Q: What chemical problem does this site pose? The target is an EndoU nuclease domain-containing protein from a Flavobacteriales bacterium, and the binder is a 91-residue minibinder with three helices at the interface.
Target sequence: MFNIQWLRFEEWIYLGDKGQGGHFINRFLDVEEIVYPEGIYSLTQVPDDVPFIARVTIKSLKGEAFPKMASSTMFPKNWNIKRIQEEIAYVYENTVAKGTNKRPRQASDIFDKYDGISSSGFKIRIEVNDFGDIMNAYPIL
Starting binder sequence: QRRFTPAERRQIRQMLEQFEELLDLYEQARERRADDDDDDSDYDDEDEFFLRFEASDARDELFDYGSEYFSPSQRRRYDQLSARFDELARR

Co-folded model of the target and the binder:
């Protein structure tokens, strides 16, 4: 925990911005479509304790709307910010901190990417800069 | 193992179109920067970074969601777009 840097968590991972973040359901997101699970048409129909995929529009603090072109993988609806931070830290300690489960770097990658299993049993990908600071984190389905 | 439903196949097709569209936009942003023209363009390094980041998300989601179930033509197109992305990023 002491070595973890949270550069984008408060503004990007859960708030989102132009094509970045938006992985936590909050008052700054409009859900346009549920992509996964298949056959679910509204947010209220998504089970509370599973990650899901949605197409979203992110609203800035000034009320500007930014529809994301890429779908977002979302943390479970019943996870609060503290739970999200704890699960990301758990995965970080078991991947980034140990140098394990790193995806091979491609020229197009901006950040290094590590995949780990959360304590809830689904994968989380963590993206880090050259200093190990967390730049993004989201579920993998 | 599992075969995609018709809805899942449509989703994969849409995701491939989205990835290509983002790469087109990213390429345009790269070309404006490489031109070194300082006229009244509204584009800057922020647009290039934004588009690269969103394209990277589209590529990863497409891979994570459907890579085990791509048809041969979808696999070929995904590989072509991925290679194009890597090449654009090297310029």
């Amino acid at each position: 925990m002491f070595n973890i840097q949270w550069l984008r968590f408060e503004e990007w991972i859960y708030l989102g911005d132009k094509g970045q973040g938006g992985h936590f359901i909050n008052r700054f997101l409009d859900v346009e479509e549920i992509v996964y699970p298949e056959g679910i048409y509204s947010l209220t129909q998504v089970p509370d304790d599973v990650p899901f995929i949605a197409r979203v529009t992110i609203k800035s603090l000034k009320g500007e709307a930014f529809p994301k072109m890429a779908s977002s993988t979302m943390f479970p609806k019943n996870w609060n910010i503290k739970r999200i931070q704890e699960e990301i830290a758990y995965v970080y300690e078991n991947t980034v901190a140990k140098g394990t489960n790193k995806r091979p770097r491609q020229a197009s990658d901006i950040f290094d990417k590590y995949d780990g299993i959360s304590s809830s049993g689904f994968k989380i990908r963590i993206e880090v800069n050259d200093f190990g600071d967390i730049m993004n984190a989201y579920p993998i389905l | 193992q599992r075969r995609f439903t018709p809805a899942e196949r449509r989703q994969i097709r849409q995701m491939l179109e989205q990835f290509e569209e983002l790469l087109d936009l990213y390429e345009q942003a790269r070309e404006r920067r490489a031109d070194d023209d300082d006229d009244d363009s509204d584009y800057d390094d922020e647009d290039e970074f934004f588009l690269r980041f969103e394209a990277s998300d589209a590529r990863d989601e497409l891979f994570d969601y459907g890579s085990e179930y791509f048809s041969p033509s979808q696999r070929r197109r995904y590989d072509q777009l991925s290679a194009r992305f890597d090449e654009l990023a090297r310029r």

A: It is a mixed surface. The target offers basic residues (K18, R103, K113, R125), acidic ones (E38, D109, E127), greasy patches (V35, I53, I110) and loops whose backbone can hydrogen-bond. In the starting design, helix 1 lies near V35 and M69, helix 2 crosses the middle, and helix 3 meets the loop around S108. Nobody has measured this binding: structures and outcomes alike are computed, so every verdict here is a prediction.

Q: Take D to N at position 86, on helix 3. D86 lies against the target's A107 and hydrogen-bonds to S108, side chain and backbone. Following this edit, how does the binder compare with the starting design?

A: It is predicted to bind better, so N86 is carried forward. N86 keeps those contacts and adds a hydrogen bond to the target's Q106, while the binder's R59 loses its own bond to Q106. A neutral amide may simply suit this polar loop a little better than a charged acid.

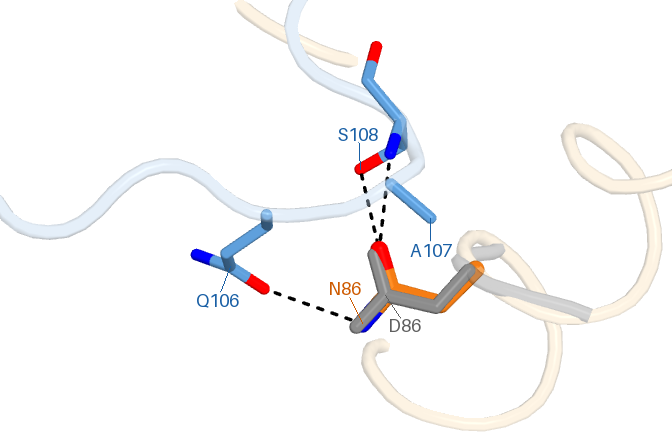
D to N at position 86, with the old side chain in gray, the new one in orange and the target's Q106, A107 and S108 in blue. These views use one predicted model apiece and draw its polar contacts as dashes; only those that persist from model to model count as bonds in the text.

Q: Nearby on helix 3, F85 rests against the target's S108. Should F to L at position 85 go into the affinity-maturation round?

A: No; it seems to undermine binding badly, by the prediction. The model finds no reliable placement for this variant, so there are no new contacts to read. Leucine is smaller and has no aromatic ring, which may leave the spot poorly filled.

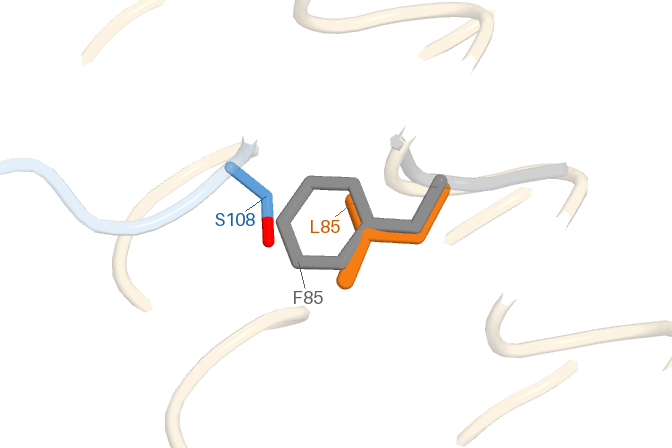
F to L at position 85, beside the target's S108.

Q: Y65, on helix 2, only grazes the target's Y36 and I53. Is predicted binding worse or better with Y to F at position 65?

A: Neither; it is about unchanged, and the best design so far keeps Y65. F65 sits more firmly against Y36 and I53, yet the ranking does not move. The hydroxyl that is lost probably mattered little here.

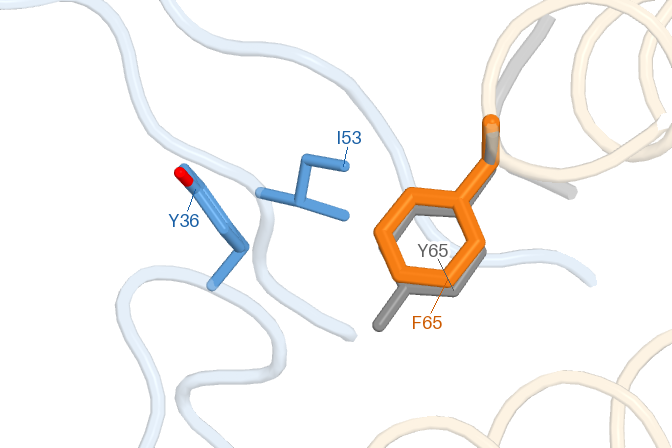
Y to F at position 65, near the target's Y36 and I53.

Q: What about A to L at position 89? A89 is a small helix 3 residue touching the target's S108. How would the variant compare with the best design so far?

A: It is expected to bind far worse. No trustworthy pose comes out, so the leucine's contacts are unknown. Its extra bulk may be too much for a place that alanine fits.

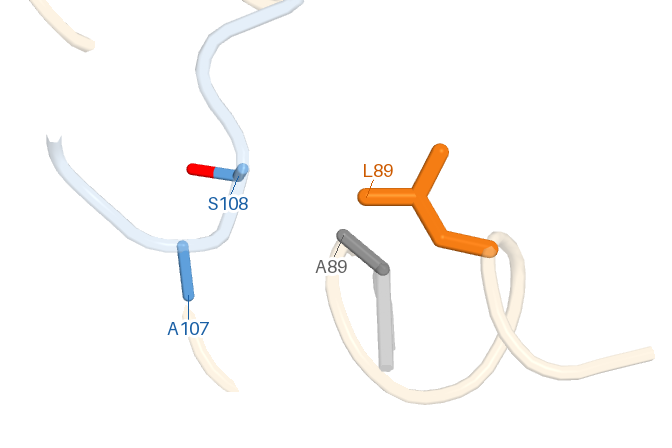
A to L at position 89, near the target's A107 and S108.

Q: On helix 2, the side chain of E54 hydrogen-bonds to the backbone of the target's M69 and A70. Should E to L at position 54 go forward?

A: No; predicted binding drops sharply, and the model cannot place the complex with confidence. Leucine's side chain cannot hydrogen-bond, so the loop backbone would probably lose its partner.

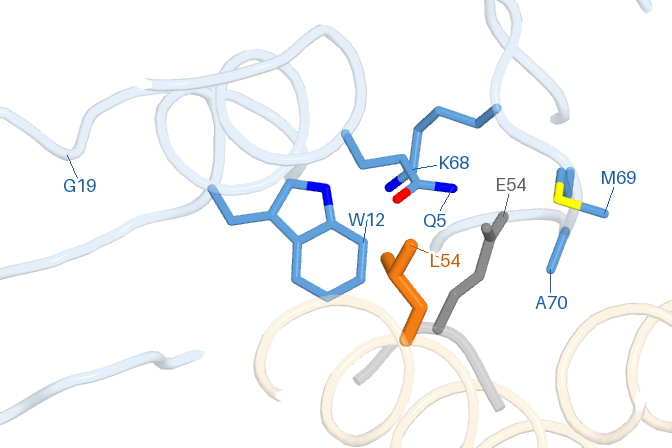
E to L at position 54, with the target's Q5, W12, G19, K68, M69 and A70.

Q: Now three helix 2 edits together: R to I at 52, D to T at 60 and E to L at 61. R52 hydrogen-bonds to the backbone of the target's A107, S108 and D109 and lies against I110. D60 pairs with K113, though it is also near the acidic D109, and E61 touches S71. Is predicted binding worse or better?

A: Worse, by a wide margin, and again without a dependable pose. The set removes three charged side chains at once, which may cost several polar contacts. Nothing here says which edit does the damage.

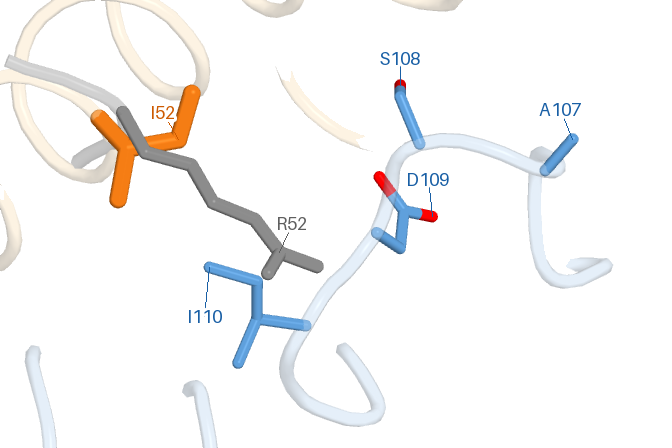
R to I at position 52, one of three edits in this variant, near the target's A107, S108, D109 and I110.

Q: Another helix 2 trio: R to Q at 52, S to V at 56 and Y to F at 65. R52 has the contacts just described, S56 hydrogen-bonds to the target's K113, and Y65 grazes Y36 and I53. How does this variant compare?

A: It is predicted to bind better, and all three edits are carried forward. Q52 keeps a hydrogen bond to the backbone of S108 and its contact with I110. V56 is only loosely near S108, D109 and K113, while F65 lies against Y36 and I53. N86 also gains a bond to the backbone of A107. Y to F alone made no difference earlier, so the gain probably depends on Q52, V56 or the combination; the contacts don't settle it.

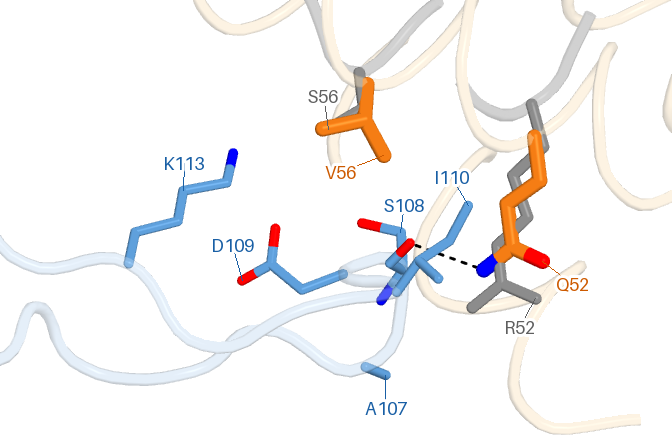
R to Q at position 52 and S to V at position 56, near the target's A107, S108, D109, I110 and K113.

Q: Back to A89, against the target's S108. Should A to H at position 89 go into the next round?

A: No; the prediction is far worse binding, with no pose to rely on. Histidine is polar where leucine was greasy, but both are much larger than alanine, so size is the likelier objection.

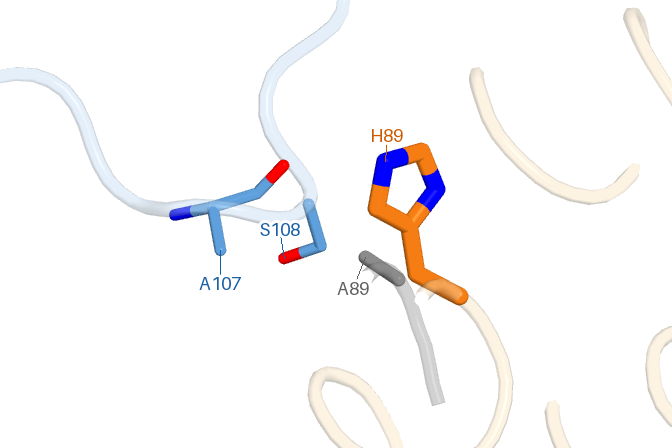
A to H at position 89, near the target's A107 and S108.

Q: And N to D at position 86, which restores the starting residue? N86 now hydrogen-bonds to Q106 and S108 and to the backbone of A107 and S108. Is predicted binding worse or better?

A: Neither; it comes out about level, and the best design so far keeps N86. D86 loses the bond to the backbone of A107 but holds the others, and the binder's S82 gains one to Q106. With the newer helix 2 in place, either side chain seems able to serve this loop.

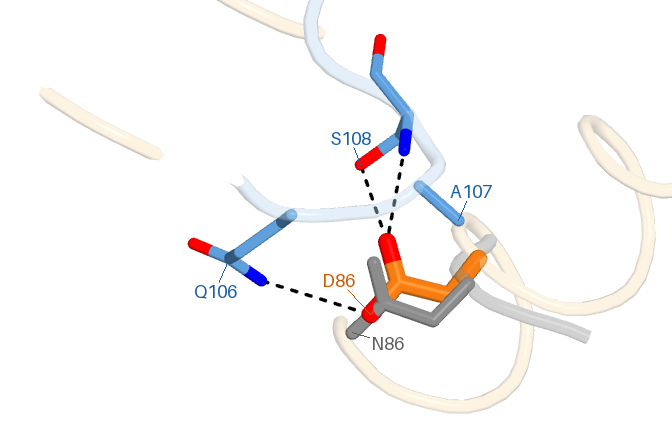
N to D at position 86, near the target's Q106, A107 and S108.

Q: F85 still rests against the target's S108. Following F to Y at position 85, how does the binder compare?

A: It is predicted to bind far worse, and its pose is not credible enough to read. Tyrosine keeps the aromatic ring, so losing the ring cannot be the whole story at 85. The added hydroxyl may be unwelcome.

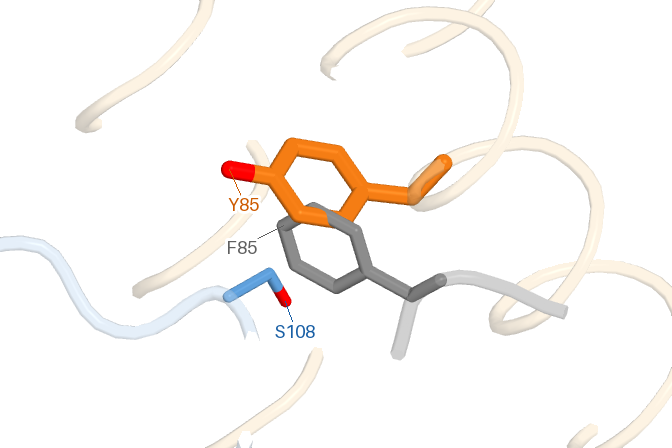
F to Y at position 85, beside the target's S108.

Q: Three more on helix 2: Q to P at 52, D to K at 57 and F to M at 63. Q52 bonds to the backbone of the target's S108 and touches I110, D57 sits near the like-charged E127, and F63 is only marginally near R103. Should this set go forward?

A: No; predicted binding falls heavily, and the model settles on no clear complex. Proline tends to disrupt a helix, which is one plausible cause, but the three edits cannot be separated here.

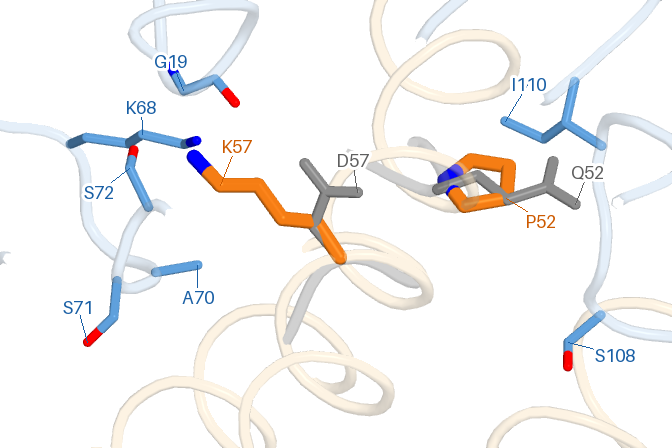
Q to P at position 52 and D to K at position 57, laid onto the earlier design's pose, with the target's G19, K68, A70, S71, S72, S108 and I110.

Q: R59, on helix 2, hydrogen-bonds to the target's S108 and forms a salt bridge with D109, despite the like charge of K113 nearby. Is predicted binding worse or better with R to S at position 59?

A: Worse, and by a lot, with no pose worth interpreting. Serine is short and uncharged, so it cannot replace the salt bridge to D109.

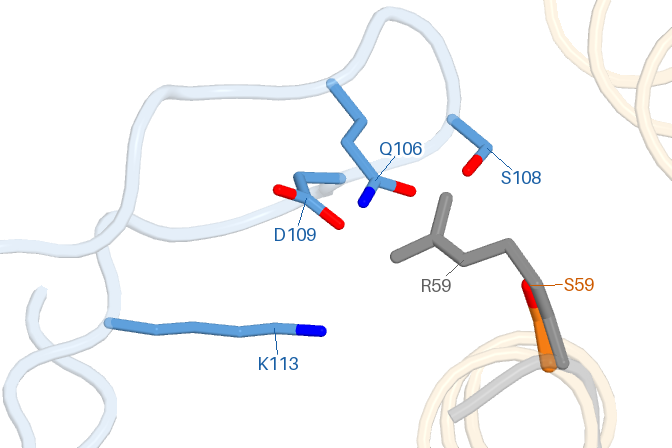
R to S at position 59, near the target's Q106, S108, D109 and K113.

Q: Consider F to M at position 63 by itself. F63 has only that marginal contact with the target's R103. How does the variant compare with the best design so far?

A: It is predicted to bind far worse, again without a firm pose. So slight a contact doesn't explain so large a drop; F63 may matter more to the binder's own packing. This edit alone could account for the failure of the earlier trio, which leaves P52 and K57 unjudged.

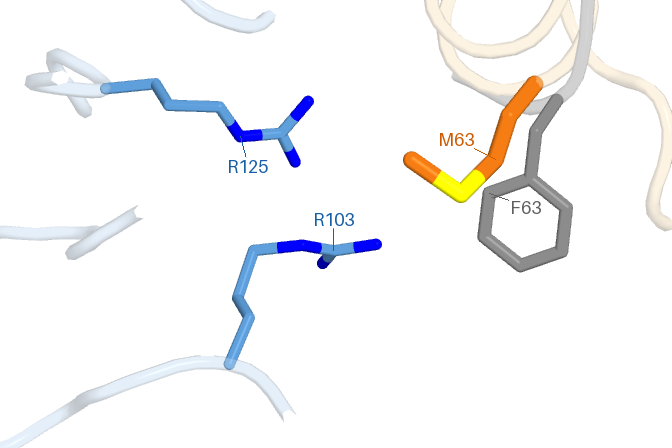
F to M at position 63, laid onto the earlier design's pose, near the target's R103 and R125.

Q: E61, on helix 2, touches the target's S71. Should E to I at position 61 go into the affinity-maturation round?

A: Yes; it seems to boost binding strongly, by the prediction, and I61 is carried forward. I61 reaches I53 and T73 as well as S71. Elsewhere, A7 now touches E38 and Q11 bonds to E33. A greasy side chain probably suits the neighborhood of I53 better than a charged one.

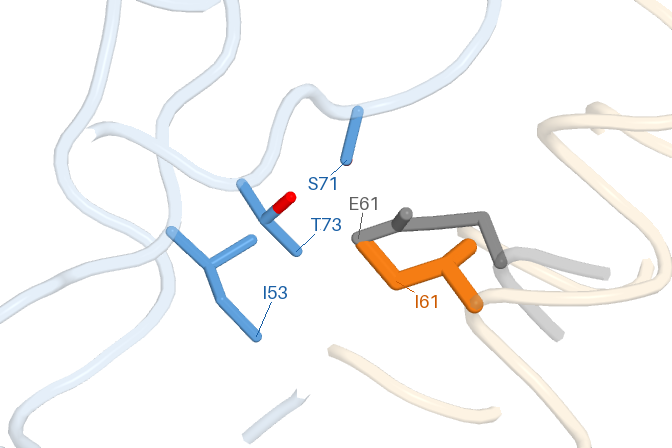
E to I at position 61, near the target's I53, S71 and T73.

Q: On helix 1, Q11 hydrogen-bonds to the target's E33 and lies against V35. Is predicted binding worse or better with Q to A at position 11?

A: Neither; it is about the same, so Q11 stays. A11 is only faintly in touch with V35, and the binder's D60 loses its salt bridge with R103. Q11's contacts seem to carry little weight in the prediction.

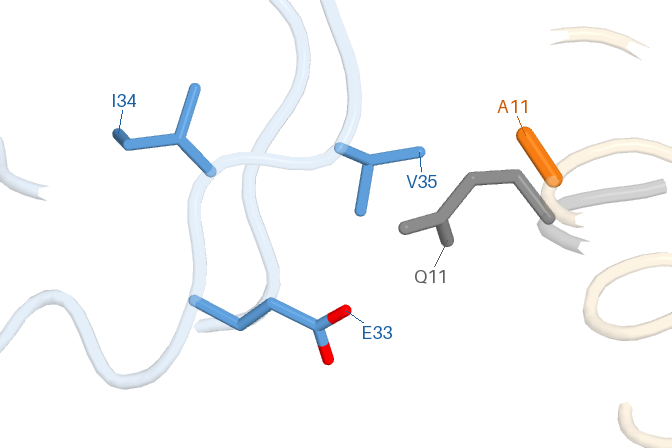
Q to A at position 11, near the target's E33, I34 and V35.

Q: F50, on helix 2, sits against the target's K18 and Q20. Following F to N at position 50, how does the binder compare?

A: Its predicted binding is comparable, and F50 stays. N50 still meets K18 but not Q20, and the binder's D47 loses its salt bridge with K18. Next to such polar neighbors, an aromatic side chain may not be essential.

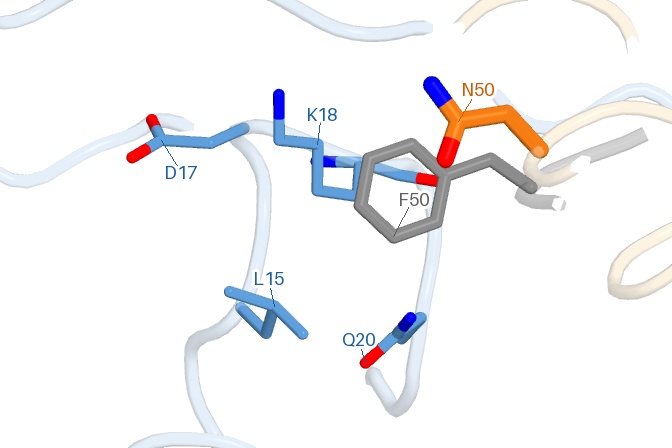
F to N at position 50, near the target's L15, D17, K18 and Q20.

Q: L88, on helix 3, has no steady contact with the target. Should L to I at position 88 go forward?

A: Optional; predicted binding seems unaffected, and L88 stays. I88 has no steady contact either. The two side chains are equally greasy and the same size, so a small effect is unsurprising.

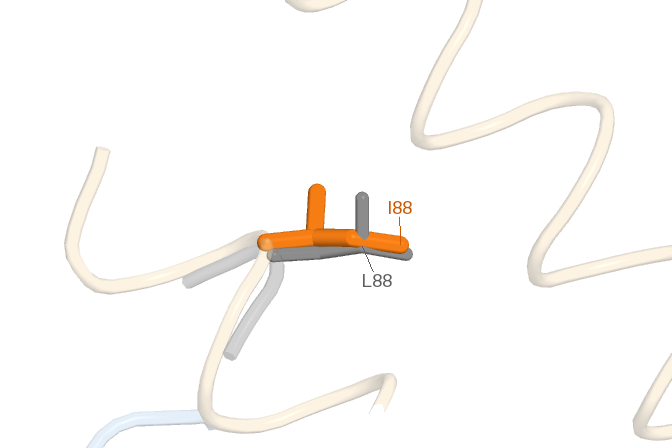
L to I at position 88, with no target residue close enough to be drawn.

Q: F49, on helix 2, lies against the target's I110 and F111. Is predicted binding worse or better with F to L at position 49?

A: Neither; it is roughly unchanged, and F49 stays. L49 keeps I110 but not F111, and the binder's F53 loses its contact with N136. Leucine is still greasy, which may be enough beside I110.

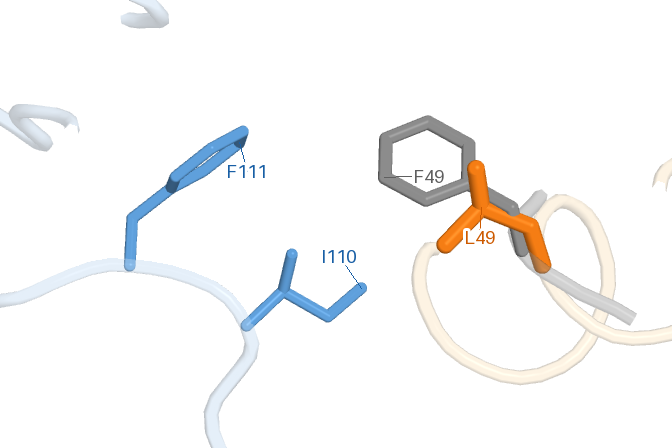
F to L at position 49, near the target's I110 and F111.

Q: Which design is best overall, then?

A: The one that gained I61. It also carries N86, Q52, V56 and F65, and it is predicted to bind far better than the starting design.
Best design sequence: QRRFTPAERRQIRQMLEQFEELLDLYEQARERRADDDDDDSDYDDEDEFFLQFEAVDARDILFDFGSEYFSPSQRRRYDQLSARFNELARR

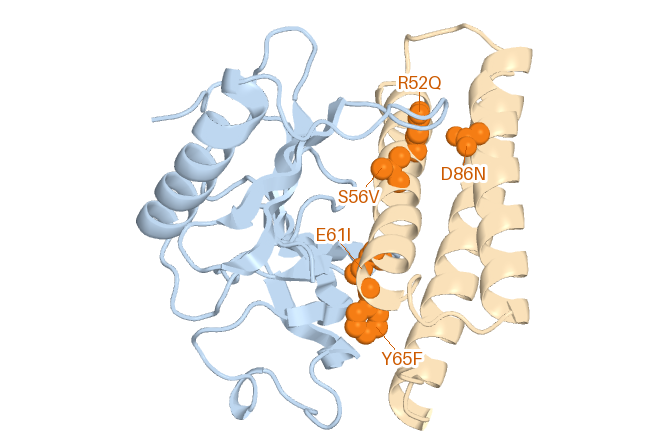
The whole complex, target in pale blue and binder in pale orange, with the side chains that differ from the start as orange spheres.

Q: What does this target want from a binder?

A: The predictions favor a helix 2 that matches each neighbor in kind. Position 61 wants a greasy side chain such as isoleucine near I53, S71 and T73; leucine there was tried only within a failing trio, so it remains open. Position 54 wants an acid for the backbone of M69 and A70, and position 59 an arginine for S108 and D109. Glutamine works at 52, though its share of the credit is unproven. D60 and D64 face basic residues and look worth keeping, but neither was tested alone.

On helix 3, keep phenylalanine at 85, since both leucine and tyrosine fail there, and alanine at 89, where larger side chains fail. Position 86 accepts N or D. Keep F63 too, even though it hardly meets the target. Positions 11, 49, 50 and 88 tolerated the single changes tried, so they offer the most freedom. Above all, avoid bulk at 89 and the loss of polar partners at 54 and 59.